# Side-chain changes in a minibinder directed at a cupin barrel protein

A loop histidine, able both to pack against side chains and to hydrogen-bond with them, marked the binding site on the Cupin 2 conserved barrel domain-containing protein from a BD1-7 clade bacterium. A second loop, bearing a lysine and two prolines, and neighbouring strands completed the surface facing an 86-residue minibinder. All structures and binding outcomes here were computed, and none was measured.

Target sequence: MTHIDRFEDFAKLERMTGQKSQFRRKWVGWLVLASLFSIPASAAQLLQTTKTWEGNPIVYPKGTPEVTAVRIVIEEGKPLPYHCHPVPTLGYIVKGELEIETKSGDKNVVREGDAVVEVLNKMHSGIALKGPVEIVAFYVGQVGIPNTLHAGTADAAKYCSE

Starting binder sequence: NYLTVEDLDAIIKTLEKFGKDAEGIIKEIKDFKKNAKGDKDALEFLYLLDFSLQQIAAKVTEEQFQEAKDLIDGVIEKVKKEKEKQ

In silico complex, binder last:
């Protein structure tokens, strides 16, 4: 009969409880050590904006979405030529320090840990102030529209201003 | 001008392996070849190519990207060395 041996089951539990007590003291010791090194997890907001860094409204494309993520490396002495983005471009600076400039003279310096919304529909260039600069860029794009257009091209004239 | 037609043709040949994804870059090189006696600085154009290549990195294989990047970087280094001899 499977139910008659409750007293021996309690005796087993008492011995296991004794070992559990030793095991619990070891686990409590580890938990105390872990809590000494615990840092509360929190979210930190890097950016919330309706405008690009130079102050223009952000406009999402209305066609079929096409998101592209790229890793860009900019070396000292290897400047980015003038170009534009016809679509919103979201950047995170992984490393280094980059100066961005528009032809109208707006300047922005972005550094490791910064999030930025890049110039939209206007020509801009960039140089590494402290290189290499590493950026993860997300183009919030649309099928059929290039994410990046270089100065002097017919497509740049269609989508971009100086 | 230290950037040669042979350099540009080698870059085009490599990029043609990428198919449609490199058509824009190839067009830029062909336009530069047609206007090579214009005002464009050779290093400035090579920096444009490097930036354009990085823009398509997600659309090509790692091997394709590295092959093109090594070739472009090699041409950049050659042109820099030739400018230093003046």
């Amino acid at each position: 009969m499977t139910h008659i041996d409750r007293f021996e089951d309690f005796a087993k539990l008492e011995r296991m409880t004794g070992q559990k007590s030793q095991f619990r003291r070891k686990w409590v010791g580890w938990l105390v050590l872990a809590s000494l090194f615990s840092i509360p997890a929190s979210a930190a907001q890097l950016l919330q904006t309706t405008k690009t860094w130079e102050g223009n409204p952000i406009v999402y494309p209305k066609g079929t979405p096409e998101v592209t993520a790229v890793r860009i490396v900019i070396e000292e002495g290897k400047p980015l030529p003038y170009h534009c983005h016809p679509v919103p471009t979201l950047g995170y600076i992984v490393k280094g320090e980059l100066e961005i400039e528009t032809k109208s003279g707006d300047k922005n310096v972005v550094r490791e840990g910064d999030a930025v919304v890049e110039v939209l529909n206007k020509m801009h260039s960039g140089i590494a102030l402290k290189g290499p600069v590493e950026i993860v860029a997300f183009y919030v794009g649309q099928v059929g529209i290039p994410n990046t257009l270089h100065a002097g091209t017919a497509d740049a004239a269609k989508y971009c201003s100086e | 001008n230290y950037l040669t037609v042979e350099d540009l043709d080698a870059i085009i040949k490599t990029l043609e392996k990428f198919g449609k994804d490199a058509e824009g870059i190839i067009k830029e090189i062909k336009d530069f070849k047609k206007n090579a006696k214009g005002d464009k600085d050779a290093l400035e154009f090579l920096y444009l190519l490097d930036f354009s290549l990085q823009q398509i990195a997600a659309k090509v294989t790692e091997e394709q990207f590295q092959e093109a990047k090594d070739l472009i970087d090699g041409v950049i280094e050659k042109v820099k060395k030739e400018k230093e001899k003046q």

The starting binder engaged mainly through helix 3. Its Tyr47 lay against target Lys78 and Pro79, its Leu48 against target Pro81 and His150, and its Phe51 among target Ile72, Leu80, His83, Thr148 and His150. Binder Ser52, Gln54 and Gln55 supplied hydrogen bonds, while binder Asp50 and, from helix 4, Asp73 formed salt bridges with target Lys78. Each variant was built on and compared with the best design so far, called the incumbent.

## The middle of helix 3 and the scaffold behind it

Carrying D50E and Q54L, the binder formed a weaker predicted interaction with the target than the incumbent did. Binder Asp50 had paired with target Lys78, and binder Gln54 had rested on target Ile72 while hydrogen-bonding to the backbone of Val73. A leucine side chain cannot make that bond, which may have contributed. However, the variant could not be placed reliably on the target, and the effects of its changes could not be separated.

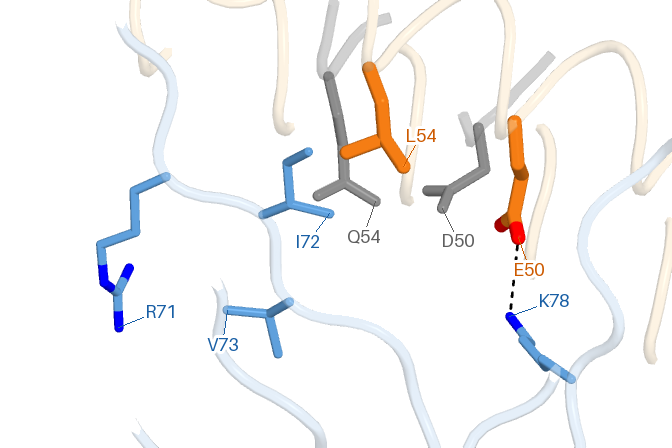
Binder changes Q54L and D50E with target Arg71, Ile72, Val73 and Lys78, showing old side chains in gray, new ones in orange and target residues in blue. Dashes in these pictures mark polar contacts in a single prediction; only those that persist from model to model count as bonds in the text.

Provided L48Y was present, the binder's modelled hold on the target tightened, and this variant became the incumbent. Tyrosine kept the leucine's contacts with target Pro81 and His150, extended to His83, Thr148 and Leu149, and hydrogen-bonded to the His150 backbone. Binder Glu44 also settled against target Pro81. A broad ring with a polar tip apparently suited the space between the loops well enough to outweigh several losses, including the hydrogen bonds from binder Ser52 to target His150 and from binder Gln55 to target Thr148.

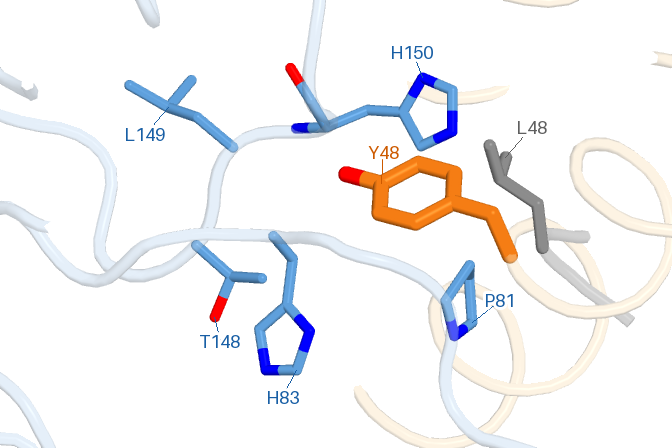
Binder change L48Y with target Pro81, His83, Thr148, Leu149 and His150.

The binder was next modified through A10G and E16R, and its predicted affinity rose. Both changes were carried forward. These helix 1 positions had no lasting contact with the target before or after, and the only difference at the interface was that binder Gln54 stopped packing against target Val73. The contacts did not explain the gain.

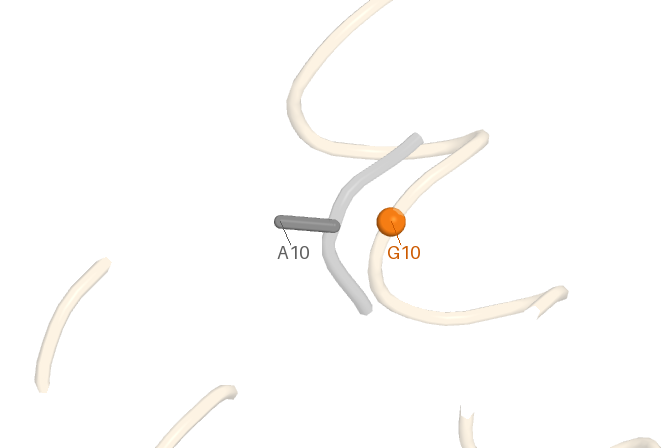
Binder change A10G, with no target residue near enough to be drawn.

## The face toward the lysine and histidine loops

When introduced together, Y47F and D50Q impaired predicted binding. Binder Phe47 covered target Lys78, Pro79 and Pro81 just as the incumbent's tyrosine had, but neutral Gln50 only grazed that lysine. The salt bridges to it from binder positions 50 and 73 disappeared, and new contacts from binder Glu28 and Phe45 around target His150 did not compensate. Lost charge pairing seemed the likelier cause, although neither change was tested alone.

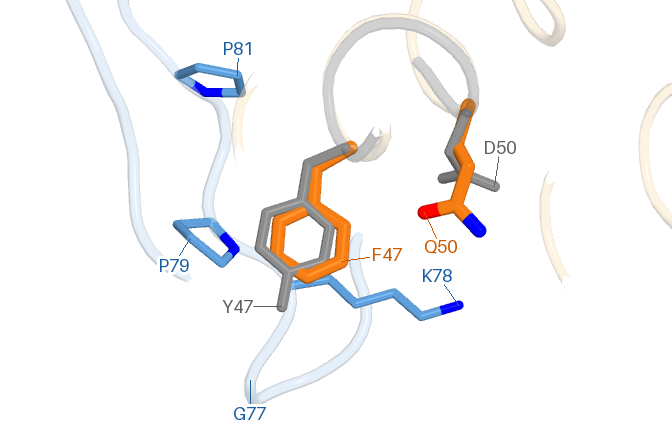
Binder changes Y47F and D50Q with target Gly77, Lys78, Pro79 and Pro81.

A helix 2 change, E28L, greatly weakened computed binding. Binder Glu28 had only brushed target His150, and the leucine made no sustained contact. The hydrogen bond from binder Glu44 to that histidine was also lost, so the penalty may have been indirect, arising from how neighbouring side chains met the loop in this design.

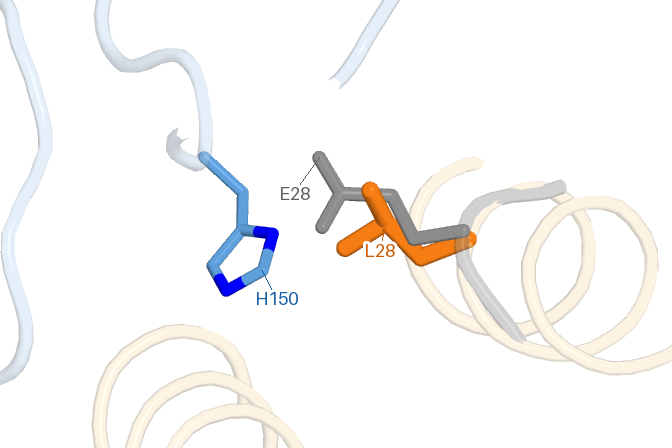
Binder change E28L with target His150.

The binder with K40Y, F45W, F51L and Q55L was expected to bind far less avidly than the incumbent. Binder position 40 stayed clear of the target, and position 45 remained at the fringe of target His150. Binder Phe51 had spanned target Ile72, Leu80, His83 and Thr148, whereas leucine reached only Leu80. Binder Leu55 exchanged the glutamine's hydrogen bond and packing with target Tyr139 for contact with Val70, Ile72 and Thr148. Although new backbone bonds formed elsewhere, binder Glu44 and Tyr48 lost their hydrogen bonds to target His150. An underfilled pocket and lost polar contacts were both plausible causes.

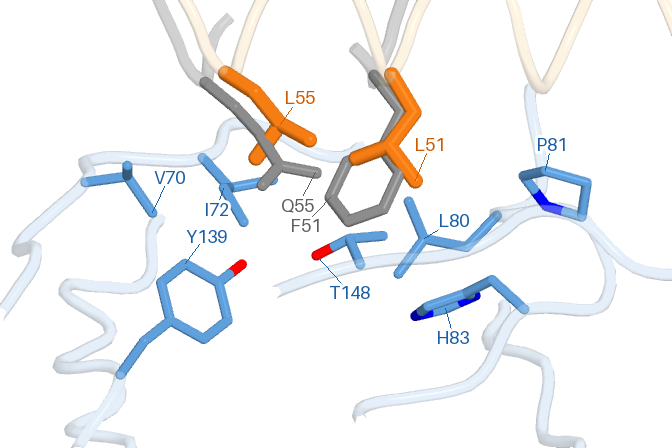
Binder changes F51L and Q55L with target Val70, Ile72, Leu80, His83, Tyr139 and Thr148.

Carrying E44Y and Y47Q, the binder formed a much weaker predicted interaction than the incumbent. Binder Glu44 had touched target Pro81 and hydrogen-bonded to His150, while binder Tyr47 had covered target Lys78, Pro79 and Pro81. No dependable arrangement emerged for the variant. Because aromatic rings pack well against proline, removing the ring at position 47 may have hurt, as may replacing the carboxylate at 44.

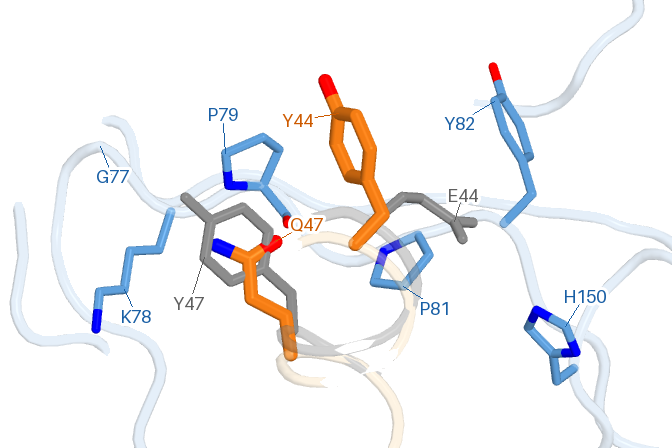
Binder changes Y47Q and E44Y with target Lys78, Pro79, Pro81, Tyr82 and His150.

With F45Q and Y47W present, the binder's modelled hold loosened. Binder Trp47 retained the tyrosine's packing and added contact with target Gly77, including a backbone hydrogen bond, while binder Gln45 lost the phenylalanine's marginal contact with target His150. That histidine now bonded to binder Glu28 and Ser52 instead of Glu44, which also left target Pro81. The displacement of Glu44 may have cost more than the new bonds returned.

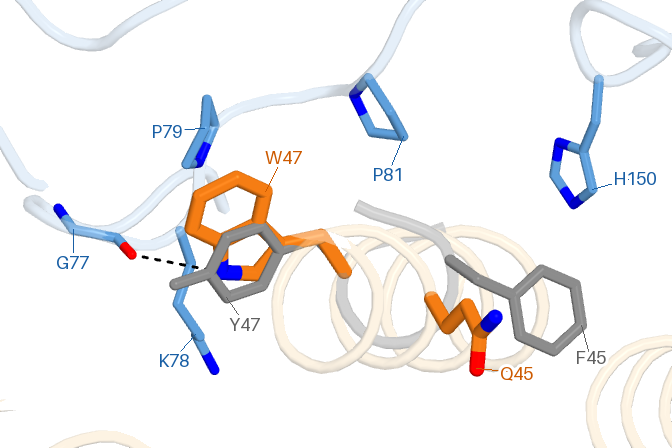
Binder changes Y47W and F45Q with target Gly77, Lys78, Pro79, Pro81 and His150.

## The central pocket, its polar rim and the periphery

The binder was then altered through E28L, D50E, S52E and L71I, and its computed affinity rose, making this variant the incumbent. Binder Glu52 hydrogen-bonded to target Thr148, where the shorter serine had lacked a stable partner. Binder Glu50 preserved the salt bridge to target Lys78, despite approaching the like-charged Glu75. Binder Leu28 skimmed target His150 and Thr153, binder Ile71 stayed off the interface, and binder Tyr48 shifted its packing from target Thr148 to His83.

The Glu52 bond was a plausible contributor, but it was not isolated. E28L had been strongly unfavourable alone, and D50E had belonged to a weaker variant, so a change's earlier showing did not settle its value in a new combination.

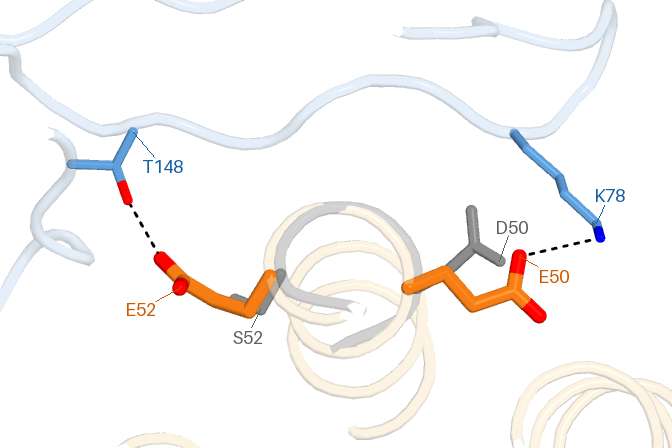
Binder changes D50E and S52E with target Lys78 and Thr148.

When introduced into this binder, F51Y and Q54M severely impaired predicted binding. Binder Tyr51 gained a hydrogen bond to target Tyr139 but lost the phenylalanine's contact with His83. Binder Met54 lay against target Ile72 and Val73 without the glutamine's backbone bond. The added hydroxyl may have shifted the ring unfavourably, and methionine, like leucine earlier, offered the strand no comparable polar partner.

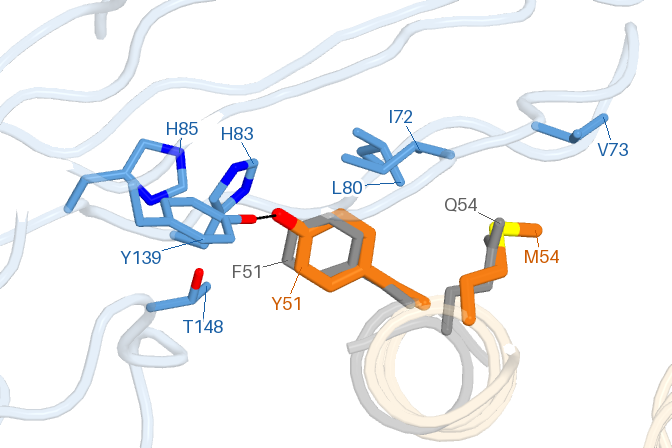
Binder changes F51Y and Q54M with target Ile72, Val73, Leu80, His83, Tyr139 and Thr148.

A loop change, G38F, sharply weakened modelled binding. Neither residue at this binder position made persistent contact with the target, so the interface offered no explanation. Glycine permits backbone angles that other residues resist, and the loop may have needed that freedom.

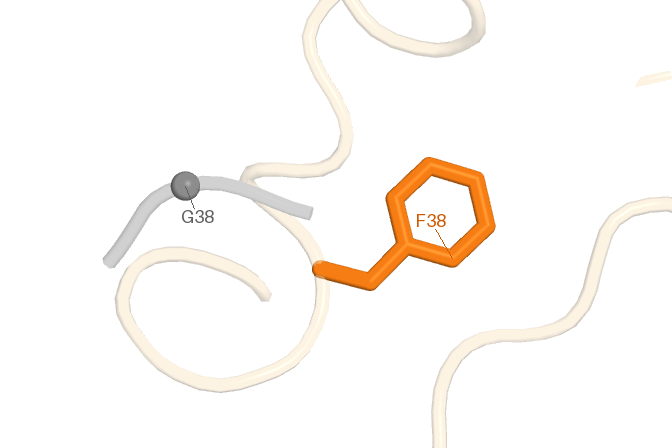
Binder change G38F, with the old binder laid onto the new pose and no target residue near enough to be drawn.

The binder with E50R and K69N was predicted to bind much less avidly than the incumbent. Binder Glu50 had paired with target Lys78, and binder Lys69 with target Glu75, although each also sat near a like charge. The variant had no trustworthy bound structure. Reversing one charge and removing the other presumably dismantled this pairing, and would have set an arginine beside the target's lysine.

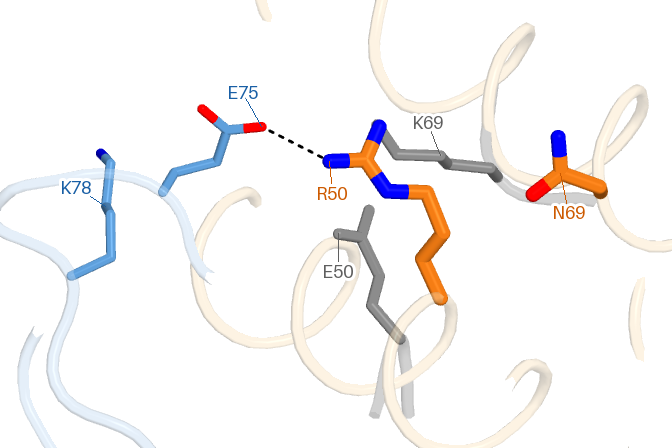
Binder changes E50R and K69N with target Glu75 and Lys78.

## The first turns of helix 3 and their surroundings

Carrying E44S and F51P, the binder formed a far weaker computed interaction than the incumbent. Its position on the target was too uncertain to assign new contacts. Serine was probably too short to reproduce the bond from binder Glu44 to target His150. Proline removed the ring that had filled the pocket beside target Leu80 and, lacking a backbone amide hydrogen, may also have distorted helix 3.

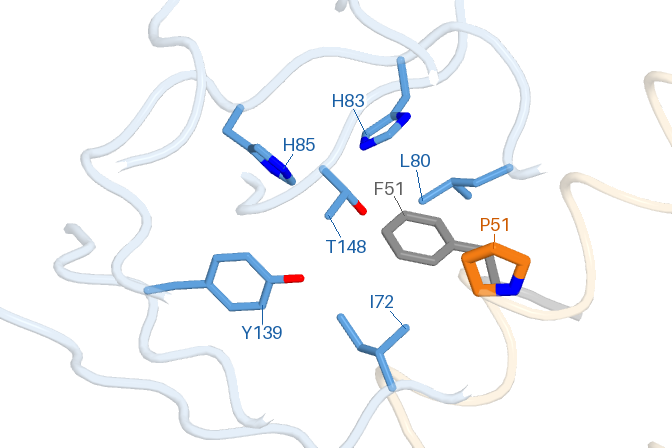
Binder change F51P, with the variant laid onto the earlier design's pose beside target Ile72, Leu80, His83 and Thr148.

With E44T alone present, the binder's predicted hold loosened greatly. Threonine still touched target Pro81 but did not make the glutamate's hydrogen bond to His150. New contacts from binder Tyr48 to target Thr148 and from binder Gln54 to target Val73 did not compensate. This single change suggested that glutamate's reach to the histidine mattered, although threonine's lower helix propensity could also have contributed.

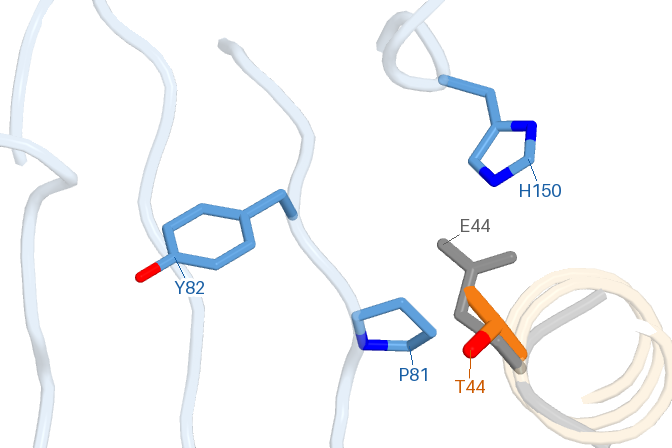
Binder change E44T with target Pro81, Tyr82 and His150.

The binder was also modified through E44T together with Y48F, and its modelled affinity fell steeply. Binder Thr44 again kept only target Pro81. Binder Phe48 still lay against target His150, but lost the tyrosine's bond to its backbone and the packing with Pro81 and His83. The hydroxyl thus appeared to help position the ring, though its share of the outcome was unclear because E44T alone had already been so costly.

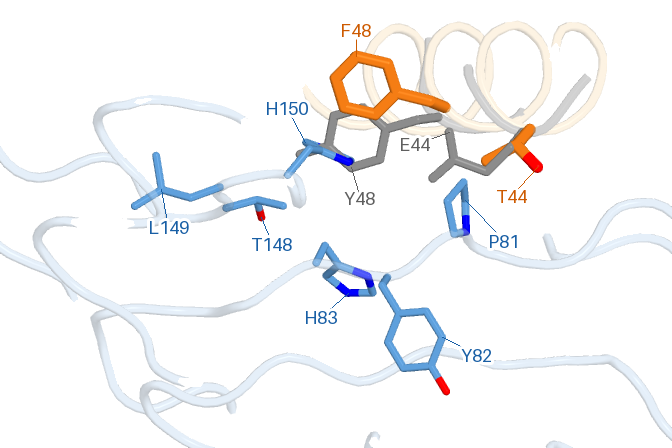
Binder changes Y48F and E44T with target Pro81, Tyr82, His83, Thr148, Leu149 and His150.

When introduced together, Y48V and F51Y strongly impaired predicted binding. Binder Val48 touched target Pro81 and His150 but lacked the backbone bond and the reach to His83. Binder Tyr51 hydrogen-bonded to target Thr148 and met His150 while leaving Ile72 and His83. Binder Glu52 switched from target Thr148 to His150, which lost its bond to binder Glu44. In both variants containing Tyr51, that ring had left target His83, consistent with a poorer fit in the pocket.

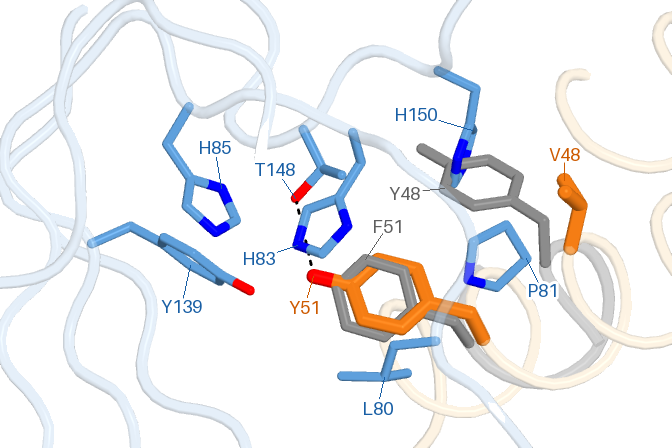
Binder changes F51Y and Y48V with target Leu80, Pro81, His83, Tyr139, Thr148 and His150.

A pair of changes in helix 2 and the following loop, K33L and N35K, strengthened computed binding and was retained. Binder position 33 stayed away from the target, and binder Lys35 just reached target Gly152, where the asparagine had made no regular contact. So faint a contact did not readily account for the gain.

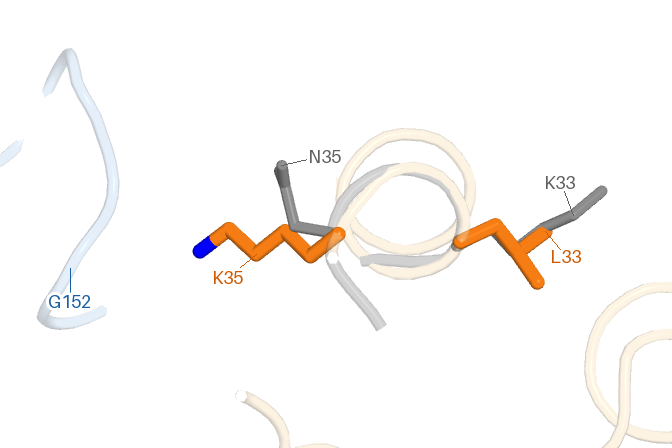
Binder changes N35K and K33L with target Gly152.

## The complete interface

This last variant was the best overall, with a confidently modelled interface and far better predicted binding than the starting design. It carried A10G, E16R, E28L, K33L, N35K, L48Y, D50E, S52E and L71I.

Final binder sequence: NYLTVEDLDGIIKTLRKFGKDAEGIIKLIKDFLKKAKGDKDALEFLYYLEFELQQIAAKVTEEQFQEAKDIIDGVIEKVKKEKEKQ

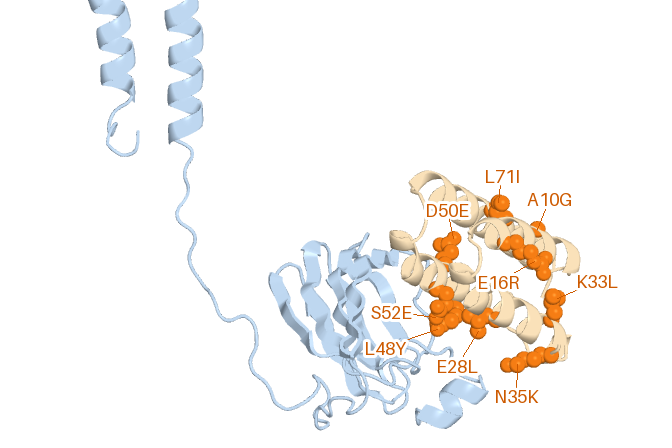
The whole final complex, with the target in pale blue, the binder in pale orange and side chains that differ from the start as orange spheres.

The predictions favoured a binder helix with an aromatic centre: Tyr47 over target Lys78 and the nearby prolines, Tyr48 between the loops and bonded to the target His150 backbone, and Phe51 in the pocket formed by target Ile72, Leu80, His83 and Thr148. Around it they favoured long polar side chains, with binder Glu44 reaching target His150, binder Glu52 reaching target Thr148, and binder Gln54 and Gln55 meeting the target's Val73 backbone and Tyr139, respectively. Acidic residues at binder positions 50 and 73 complemented target Lys78, and binder Lys69 complemented target Glu75. Of these preferences, only Glu44 and Tyr48 were supported by single changes; the rest were inferred from combined changes or modelled contacts.

The predictions disfavoured threonine at binder position 44 and phenylalanine in place of loop Gly38. They also went against combinations that shrank or hydroxylated Phe51, replaced Tyr47 or Tyr48, removed the negative charge at position 50, or made Gln54 or Gln55 hydrophobic. An added hydrogen bond or a larger ring was no assurance of better predicted binding when it came at the expense of these established contacts.